Mutating a minibinder against cardiac-type myosin-binding protein C

The target was myosin-binding protein C, cardiac-type-like, from Laurasiatheria.

Target sequence, possibly a single domain: MGKPRAPTTSIGPSVSAFSKKPRSAEVAAGSPAVFEAETERAGVKVRWQRGGNDISAGDKFGLAAEGTRHTLTVRDVSPADQGSYAVIAGSSKVKFDLKVIEAGKALVSLP

Starting binder sequence: GYRLYYNYARRGDYVNLEFYQPSPTRAYFEFYKRGSKRVFLWLYFDYKEGRAVAYRRIGENRFRRLSERERRALARFAFRILRRLQ

Predicted starting complex, target first:
């Protein structure tokens, strides 16, 4: 049985596309939560997920990419935003969590 | 959302403002410098609940809530810029 192998460009599951992985965060209700990832190369597309479902950019969720840096912003965090998240680049998937803690409960006047 | 360019300082520093309205009673502003999409100030309104808050970025995922005086000043600035679109 021959075993001719020349693994110059082979990509295995153990090699991550991320040079920087987002970390789980704990933020107060009413604040932003910001998750940043970096990929090894520019031009890599990522997908962000909440509970296994892809997140689309909109008013609640901000998605940004600048070179190798990729950012998910959860705006005006509420207890409903608490849970499991992920970022995916190719076959690489990194899971992280958002925990929401209570903020002070003072009502304030609007401008 | 809207994107506005504003010369924040006499030295030509630009502060971009993006506006989002997730519902008729909620409004969000994000502030960042031109050439970067890294937001450094957030301003959130919830008119139904009578609540407004603002946050400054002080670290990668660390934020300082602005005082009421600071938030009101930021809000005046944001709405002055937004009026220019009308």
């Amino acid at each position: 049985m021959g075993k001719p192998r020349a693994p110059t460009t082979s990509i295995g599951p153990s090699v991550s596309a991320f040079s920087k992985k987002p970390r789980s965060a704990e933020v107060a209700a009413g604040s932003p939560a910001v998750f940043e990832a970096e990929t090894e190369r520019a031009g890599v597309k990522v997908r962000w997920q909440r509970g296994g479902n892809d997140i689309s950019a909109g008013d609640k969720f901000g998605l940004a990419a600048e070179g190798t840096r990729h950012t998910l912003t959860v705006r005006d965090v509420s207890p409903a935003d608490q849970g499991s998240y992920a970022v995916i680049a190719g076959s690489s998937k990194v899971k992280f969590d958002l925990k929401v803690i209570e903020a002070g409960k003072a009502l304030v006047s609007l401008p | 959302g809207y994107r506005l360019y504003y010369n924040y300082a006499r030295r030509g520093d630009y502060v971009n403002l993006e506006f989002y309205q997730p519902s008729p009673t909620r409004a969000y502003f994000e502030f960042y410098k031109r050439g970067s999409k890294r937001v450094f100030l957030w301003l959130y309104f919830d008119y139904k609940e009578g609540r407004a808050v603002a946050y400054r970025r002080i670290g990668e995922n660390r934020f300082r809530r602005l005082s009421e005086r600071e938030r009101r000043a930021l809000a005046r600035f944001a709405f002055r810029i937004l009026r220019r679109l009308q």

All structures and binding outcomes here were predicted by computer, not measured.

Candidate 1. K37R ranked level with the starting design and was not kept. In a binder loop, K37 had rested against target E66 and made a backbone hydrogen bond to it. Arginine preserved the positive charge and the packing, and losing the bond carried no evident cost.

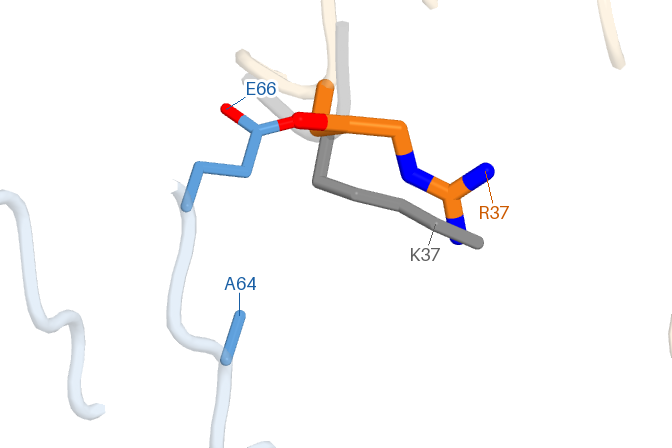
K37R near target A64 and E66, with the old side chain gray, the new one orange and target residues blue. These views use one predicted model apiece and draw its polar contacts as dashes; a bond that most other predictions lack is treated as absent in the text.

Candidate 2. E49L+E60I scored below the starting design and was dropped. Binder loop position 49 only grazed target L107 with either side chain. Binder E60, in another loop, had formed salt bridges with target K20 and R23, whereas isoleucine merely brushed target K20, V34 and E36. The lost charge pairs were the likelier cause, though neither mutation was tested alone.

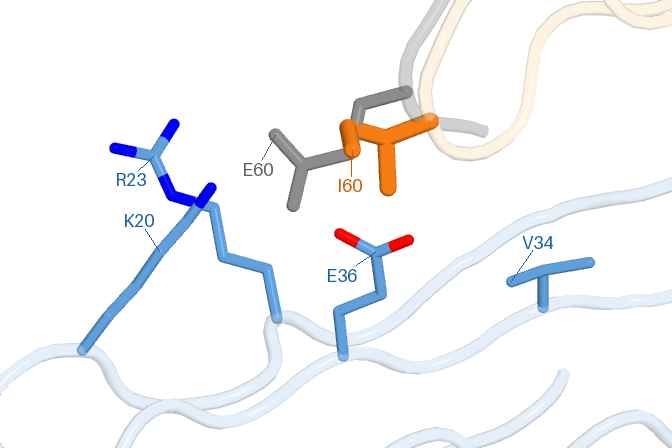
E60I with target K20, R23, V34 and E36.

Candidate 3. L4K+W42F ranked higher and became the best design so far. Position 4, on the binder's first strand, had no lasting target contact before or after. On the fourth strand, W42 had covered target P32 and V34, while the smaller phenylalanine met only P32. Binder G1 gained a backbone hydrogen bond to target D59, and binder Y44 lost its packing with target G30 and S31 and its bond to the target D76 backbone. These contacts did not readily explain the gain.

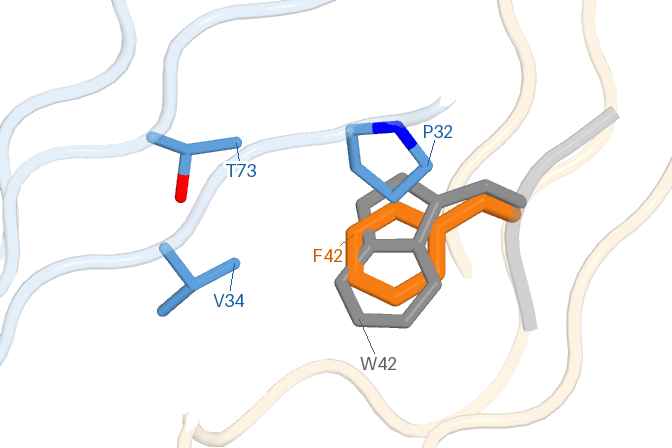
W42F beside target P32, V34 and T73.

Candidate 4. R51L+N61R scored far below the best design so far. Binder R51, on the fifth strand, had paired with the charge of target D76, and binder loop residue N61 had lain against target V34, hydrogen-bonding to its backbone. The mutant could not be placed reliably on the target. Either the lost charge or the bulkier residue at 61 might have been responsible.

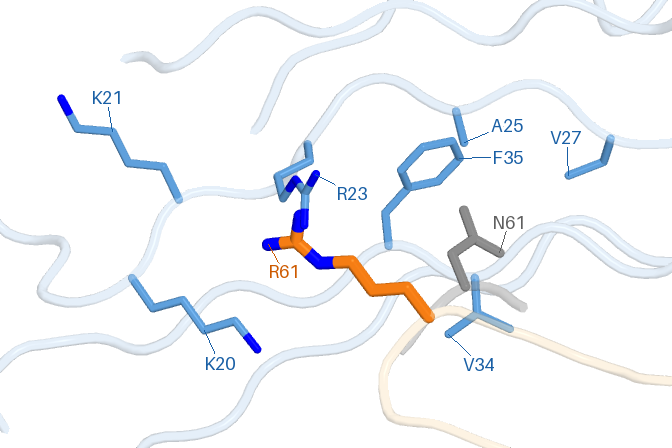
N61R laid onto the earlier design's pose, near target K20, R23 and V34.

Candidate 5. E30K+Y44H+V53I+R57Y ranked far lower, leaving no credible binding arrangement. Among these binder strand residues, E30 and R57 had formed salt bridges with target R75 and E36, respectively. Binder Y44 had nestled against target P32, R75 and D76, while V53 only skimmed target G30. A lysine facing arginine plausibly caused repulsion, but the four effects could not be separated.

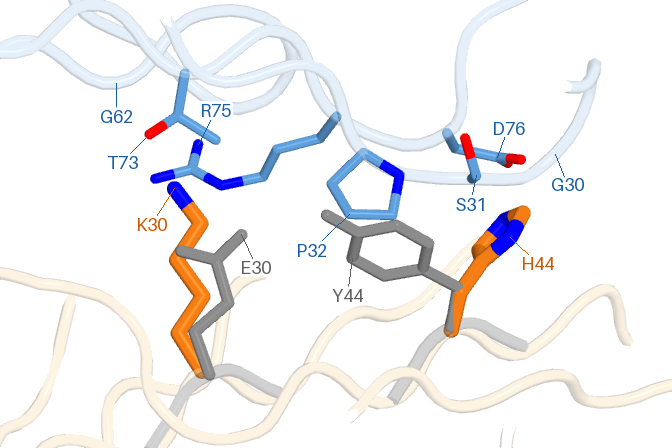
Y44H and E30K laid onto the earlier design's pose, near target P32, R75 and D76.

Candidate 6. Y44E alone also scored far below the best design so far, and its placement was uncertain. On the binder's fourth strand, tyrosine had offered a broad ring to target P32, R75 and D76. Glutamate probably sacrificed that packing while bringing a negative charge close to D76.

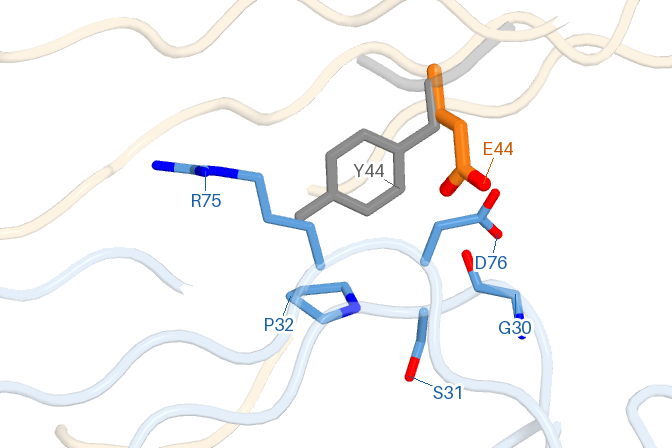
Y44E laid onto the earlier design's pose, among target P32, R75 and D76.

Candidate 7. With Y20H+Y55F+E60G+R65K, the design ranked much lower and had no dependable pose. On the binder's strands, Y20 had touched target D59 and R75 and hydrogen-bonded to the latter, Y55 had covered target S31 and P32, and R65 had scarcely reached target L107. Glycine at 60 removed the charge that paired with target K20. Disrupted polar contacts were a plausible cause, though no mutation could be singled out.

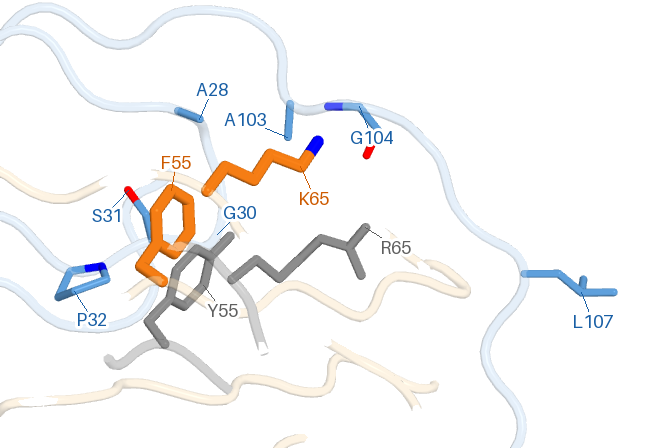
Y55F and R65K with target S31, P32 and L107.

Candidate 8. Q21A+E30T+F42H+Y55W fell far below the best design so far, again without a trustworthy pose. All four sites lay on binder strands. Q21 had hardly met target D59, but E30 had formed a salt bridge with target R75, F42 had leaned on target P32, and Y55 on target S31 and P32. Removing the acid or putting a polar ring against the proline could each have hurt.

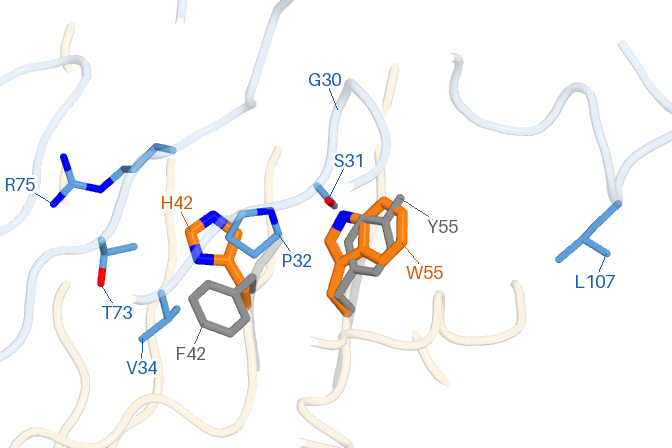
Y55W and F42H near target S31, P32 and V34.

Candidate 9. F42Y left the ranking essentially unchanged, so the binder retained phenylalanine. Both rings sat against target P32, suggesting that the added hydroxyl was tolerated but contributed little.

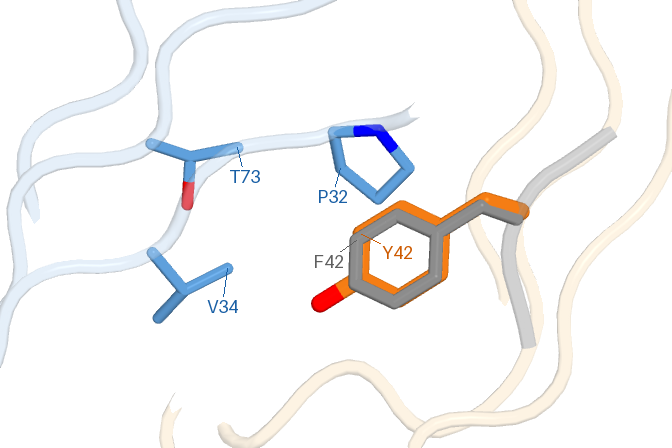
F42Y beside target P32, V34 and T73.

Candidate 10. G35K+Y55N scored on a par with the best design so far and was not adopted. Binder loop position 35 lost a faint contact with target E66, while N55 still lay against target S31 and P32. Binder S36 and R38 picked up contacts with target R69, and binder V53 with target G30, but K37 lost its backbone bond to target E66. These exchanges may have balanced out.

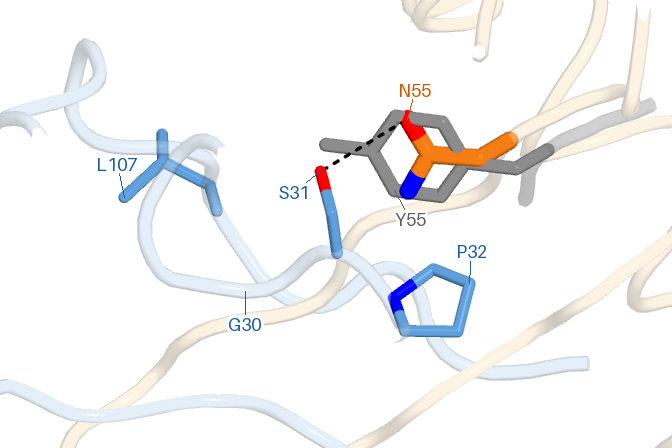
Y55N with target G30, S31, P32 and L107.

Candidate 11. F63I ranked far lower. On the binder's sixth strand, phenylalanine had spanned target P32 and V34, whereas isoleucine reached only P32 and the binder shifted. Hydrogen bonds from binder G1 to target D59 and from binder N61 to target V34 disappeared, although binder R38 and E60 gained packing. The wider rearrangement may have mattered more than the missing ring itself.

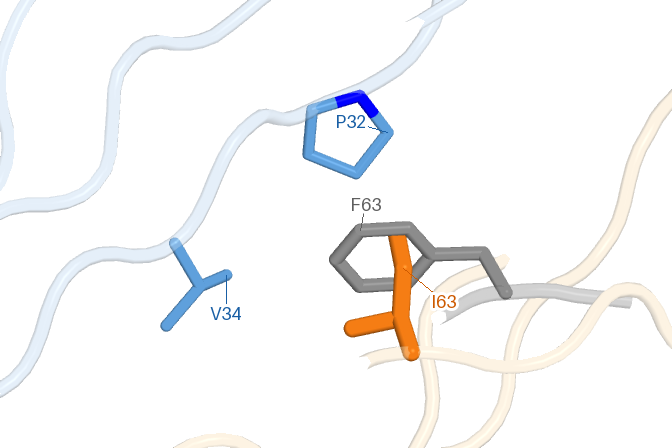
F63I beside target P32 and V34.

Candidate 12. R38Y made no real difference to the ranking and was set aside. The binder's loop arginine had formed a salt bridge with target E36, while tyrosine only brushed target E36 and E66. That bridge seemed dispensable, perhaps because binder R57 also paired with E36.

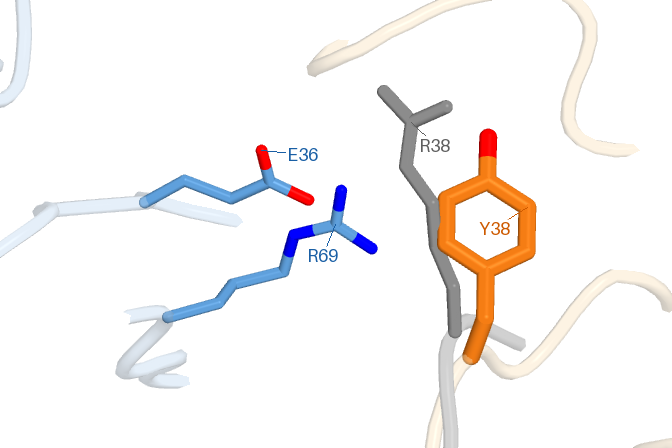
R38Y near target E36 and R69.

Candidate 13. Y55W scored above the best design so far and was carried forward. On the binder's fifth strand, tryptophan maintained the contacts with target S31 and P32, extended to target G30 and hydrogen-bonded to its backbone. Binder Y28 also gained packing with target D59, and Y44 with target S31. The larger ring probably covered this loop of small target residues more fully, a benefit hidden among the other mutations of candidate 8.

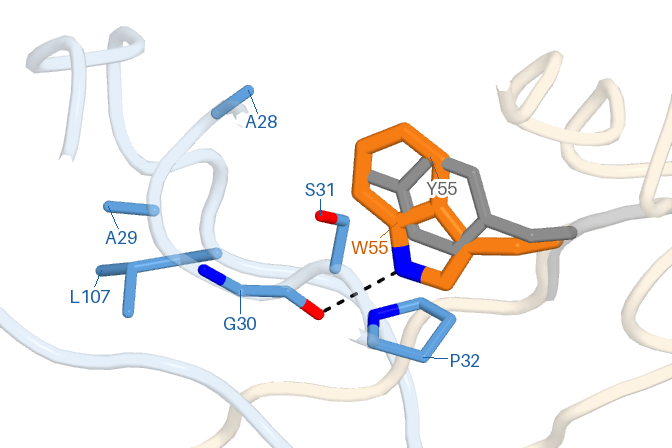
Y55W with target G30, S31 and P32.

Candidate 14. K37R+F63V roughly tied with the best design so far and was not retained. Binder R37 stayed against target E66 and added a backbone hydrogen bond, while V63 kept target P32 but lost V34. Binder E60 gained packing with target K20 and E36, and binder W55 and N61 lost their bonds to the target backbone. Since the same V34 contacts vanished in candidate 11, their loss alone could not explain that steep drop.

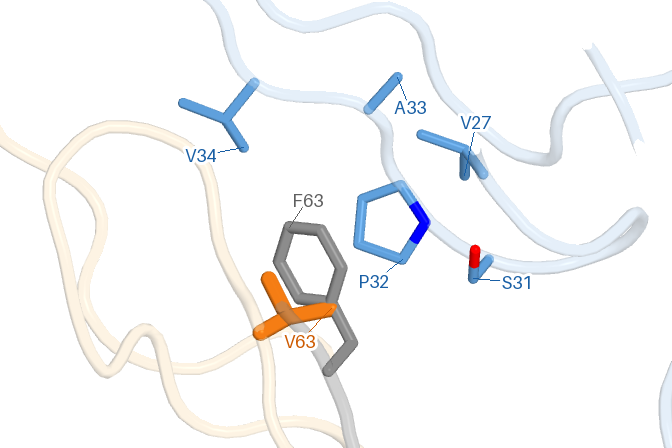
F63V near target P32, A33 and V34.

Candidate 15. F19Y+K37R+F63V+L85A ranked higher, and all four mutations were kept. Binder R37 again bonded to target E66, and V63 met only target P32. Neither position 19, on the binder's second strand, nor 85, in its helix, had a persistent target contact before or after. The binder moved, bringing its E60 against target E36 but giving up Y28's packing with target D59, R51's bridge to target D76 and W55's bond to target G30. Comparison with candidate 14 pointed to F19Y, L85A or both, presumably acting indirectly, since the contacts offered no clear reason.

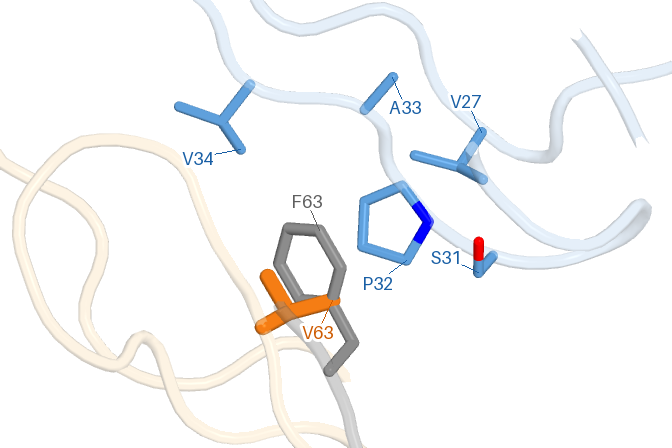
F63V with target V27, S31, P32, A33 and V34.

Candidate 16. R57E+E60D scored far below the best design so far. Binder R57 had formed a salt bridge with target E36, and binder E60 with target K20. Neither replacement held a steady contact, and the binder shifted, also losing Y20's hydrogen bond to target R75 and some packing by Y44 and W55. Glutamate at 57 was probably repelled by target E36, and aspartate at 60 may have been too short, but neither effect was isolated.

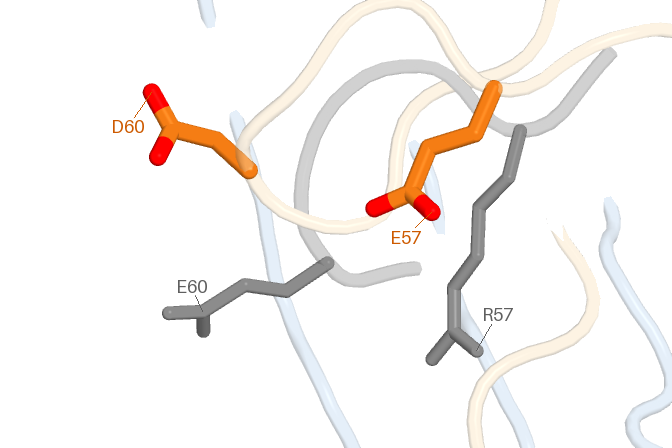
E60D and R57E, with the old binder laid onto the new pose and no target residue close enough to draw.

Candidate 17. Y44F ranked far lower. Binder Y44 had fitted against target S31, P32, R75 and D76, yet phenylalanine only grazed target G30 and D76. The pose changed, and binder V63 left target P32. Only a hydroxyl had been removed, suggesting that this polar tip helped seat the ring, although it had made no evident hydrogen bond to the target in the best design so far.

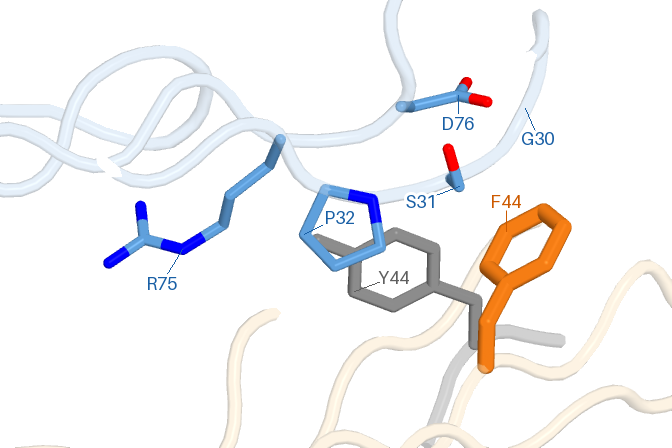
Y44F among target G30, S31, P32, R75 and D76.

Candidate 18. F42V scored far below the best design so far, and no reliable complex emerged. Binder F42 had rested on target P32, which the short, branched valine probably could not cover. Aromatic rings often stack well against proline, consistent with tryptophan, phenylalanine and tyrosine all making this contact.

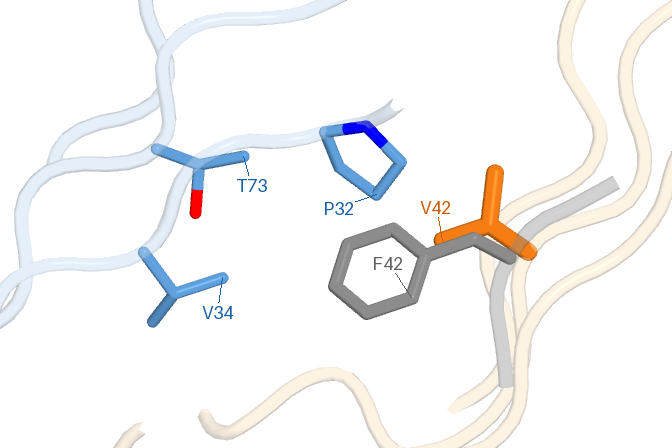
F42V laid onto the earlier design's pose, beside target P32, V34 and T73.

The overall best was candidate 15, which carried L4K+F19Y+K37R+W42F+Y55W+F63V+L85A. It ranked far above the starting design, with a confidently predicted interface.

Final binder sequence: GYRKYYNYARRGDYVNLEYYQPSPTRAYFEFYKRGSRRVFLFLYFDYKEGRAVAWRRIGENRVRRLSERERRALARFAFRILRRAQ

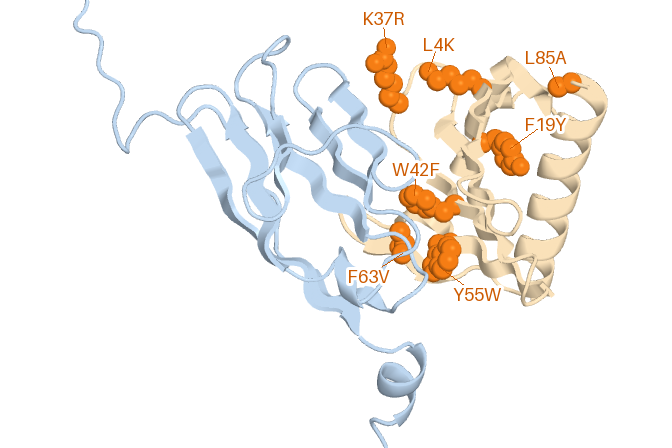
The final complex, with the target pale blue, the binder pale orange and side chains that differ from the start as orange spheres.

The predictions favored a binder that covered the target's G30, S31 and P32 loop with aromatic side chains: phenylalanine or tyrosine at binder position 42, tyrosine specifically at 44, and tryptophan at 55. Binder position 63 also met target P32, and accepted phenylalanine or, alongside K37R, valine.

Around this patch, they favored complementary polar groups. Binder Y20, Y28 and E30 engaged target R75, and binder R26 and Y28 engaged target D76, though none was mutated alone. A positive R57 faced target E36, and a negative E60 faced target K20. Binder loop positions 37 and 38 were more forgiving. For predicted binding, the changes to avoid were valine at 42, glutamate or phenylalanine at 44, isoleucine at 63, R51L+N61R, and combinations that removed, reversed or shortened the charged side chains at 30, 57 and 60.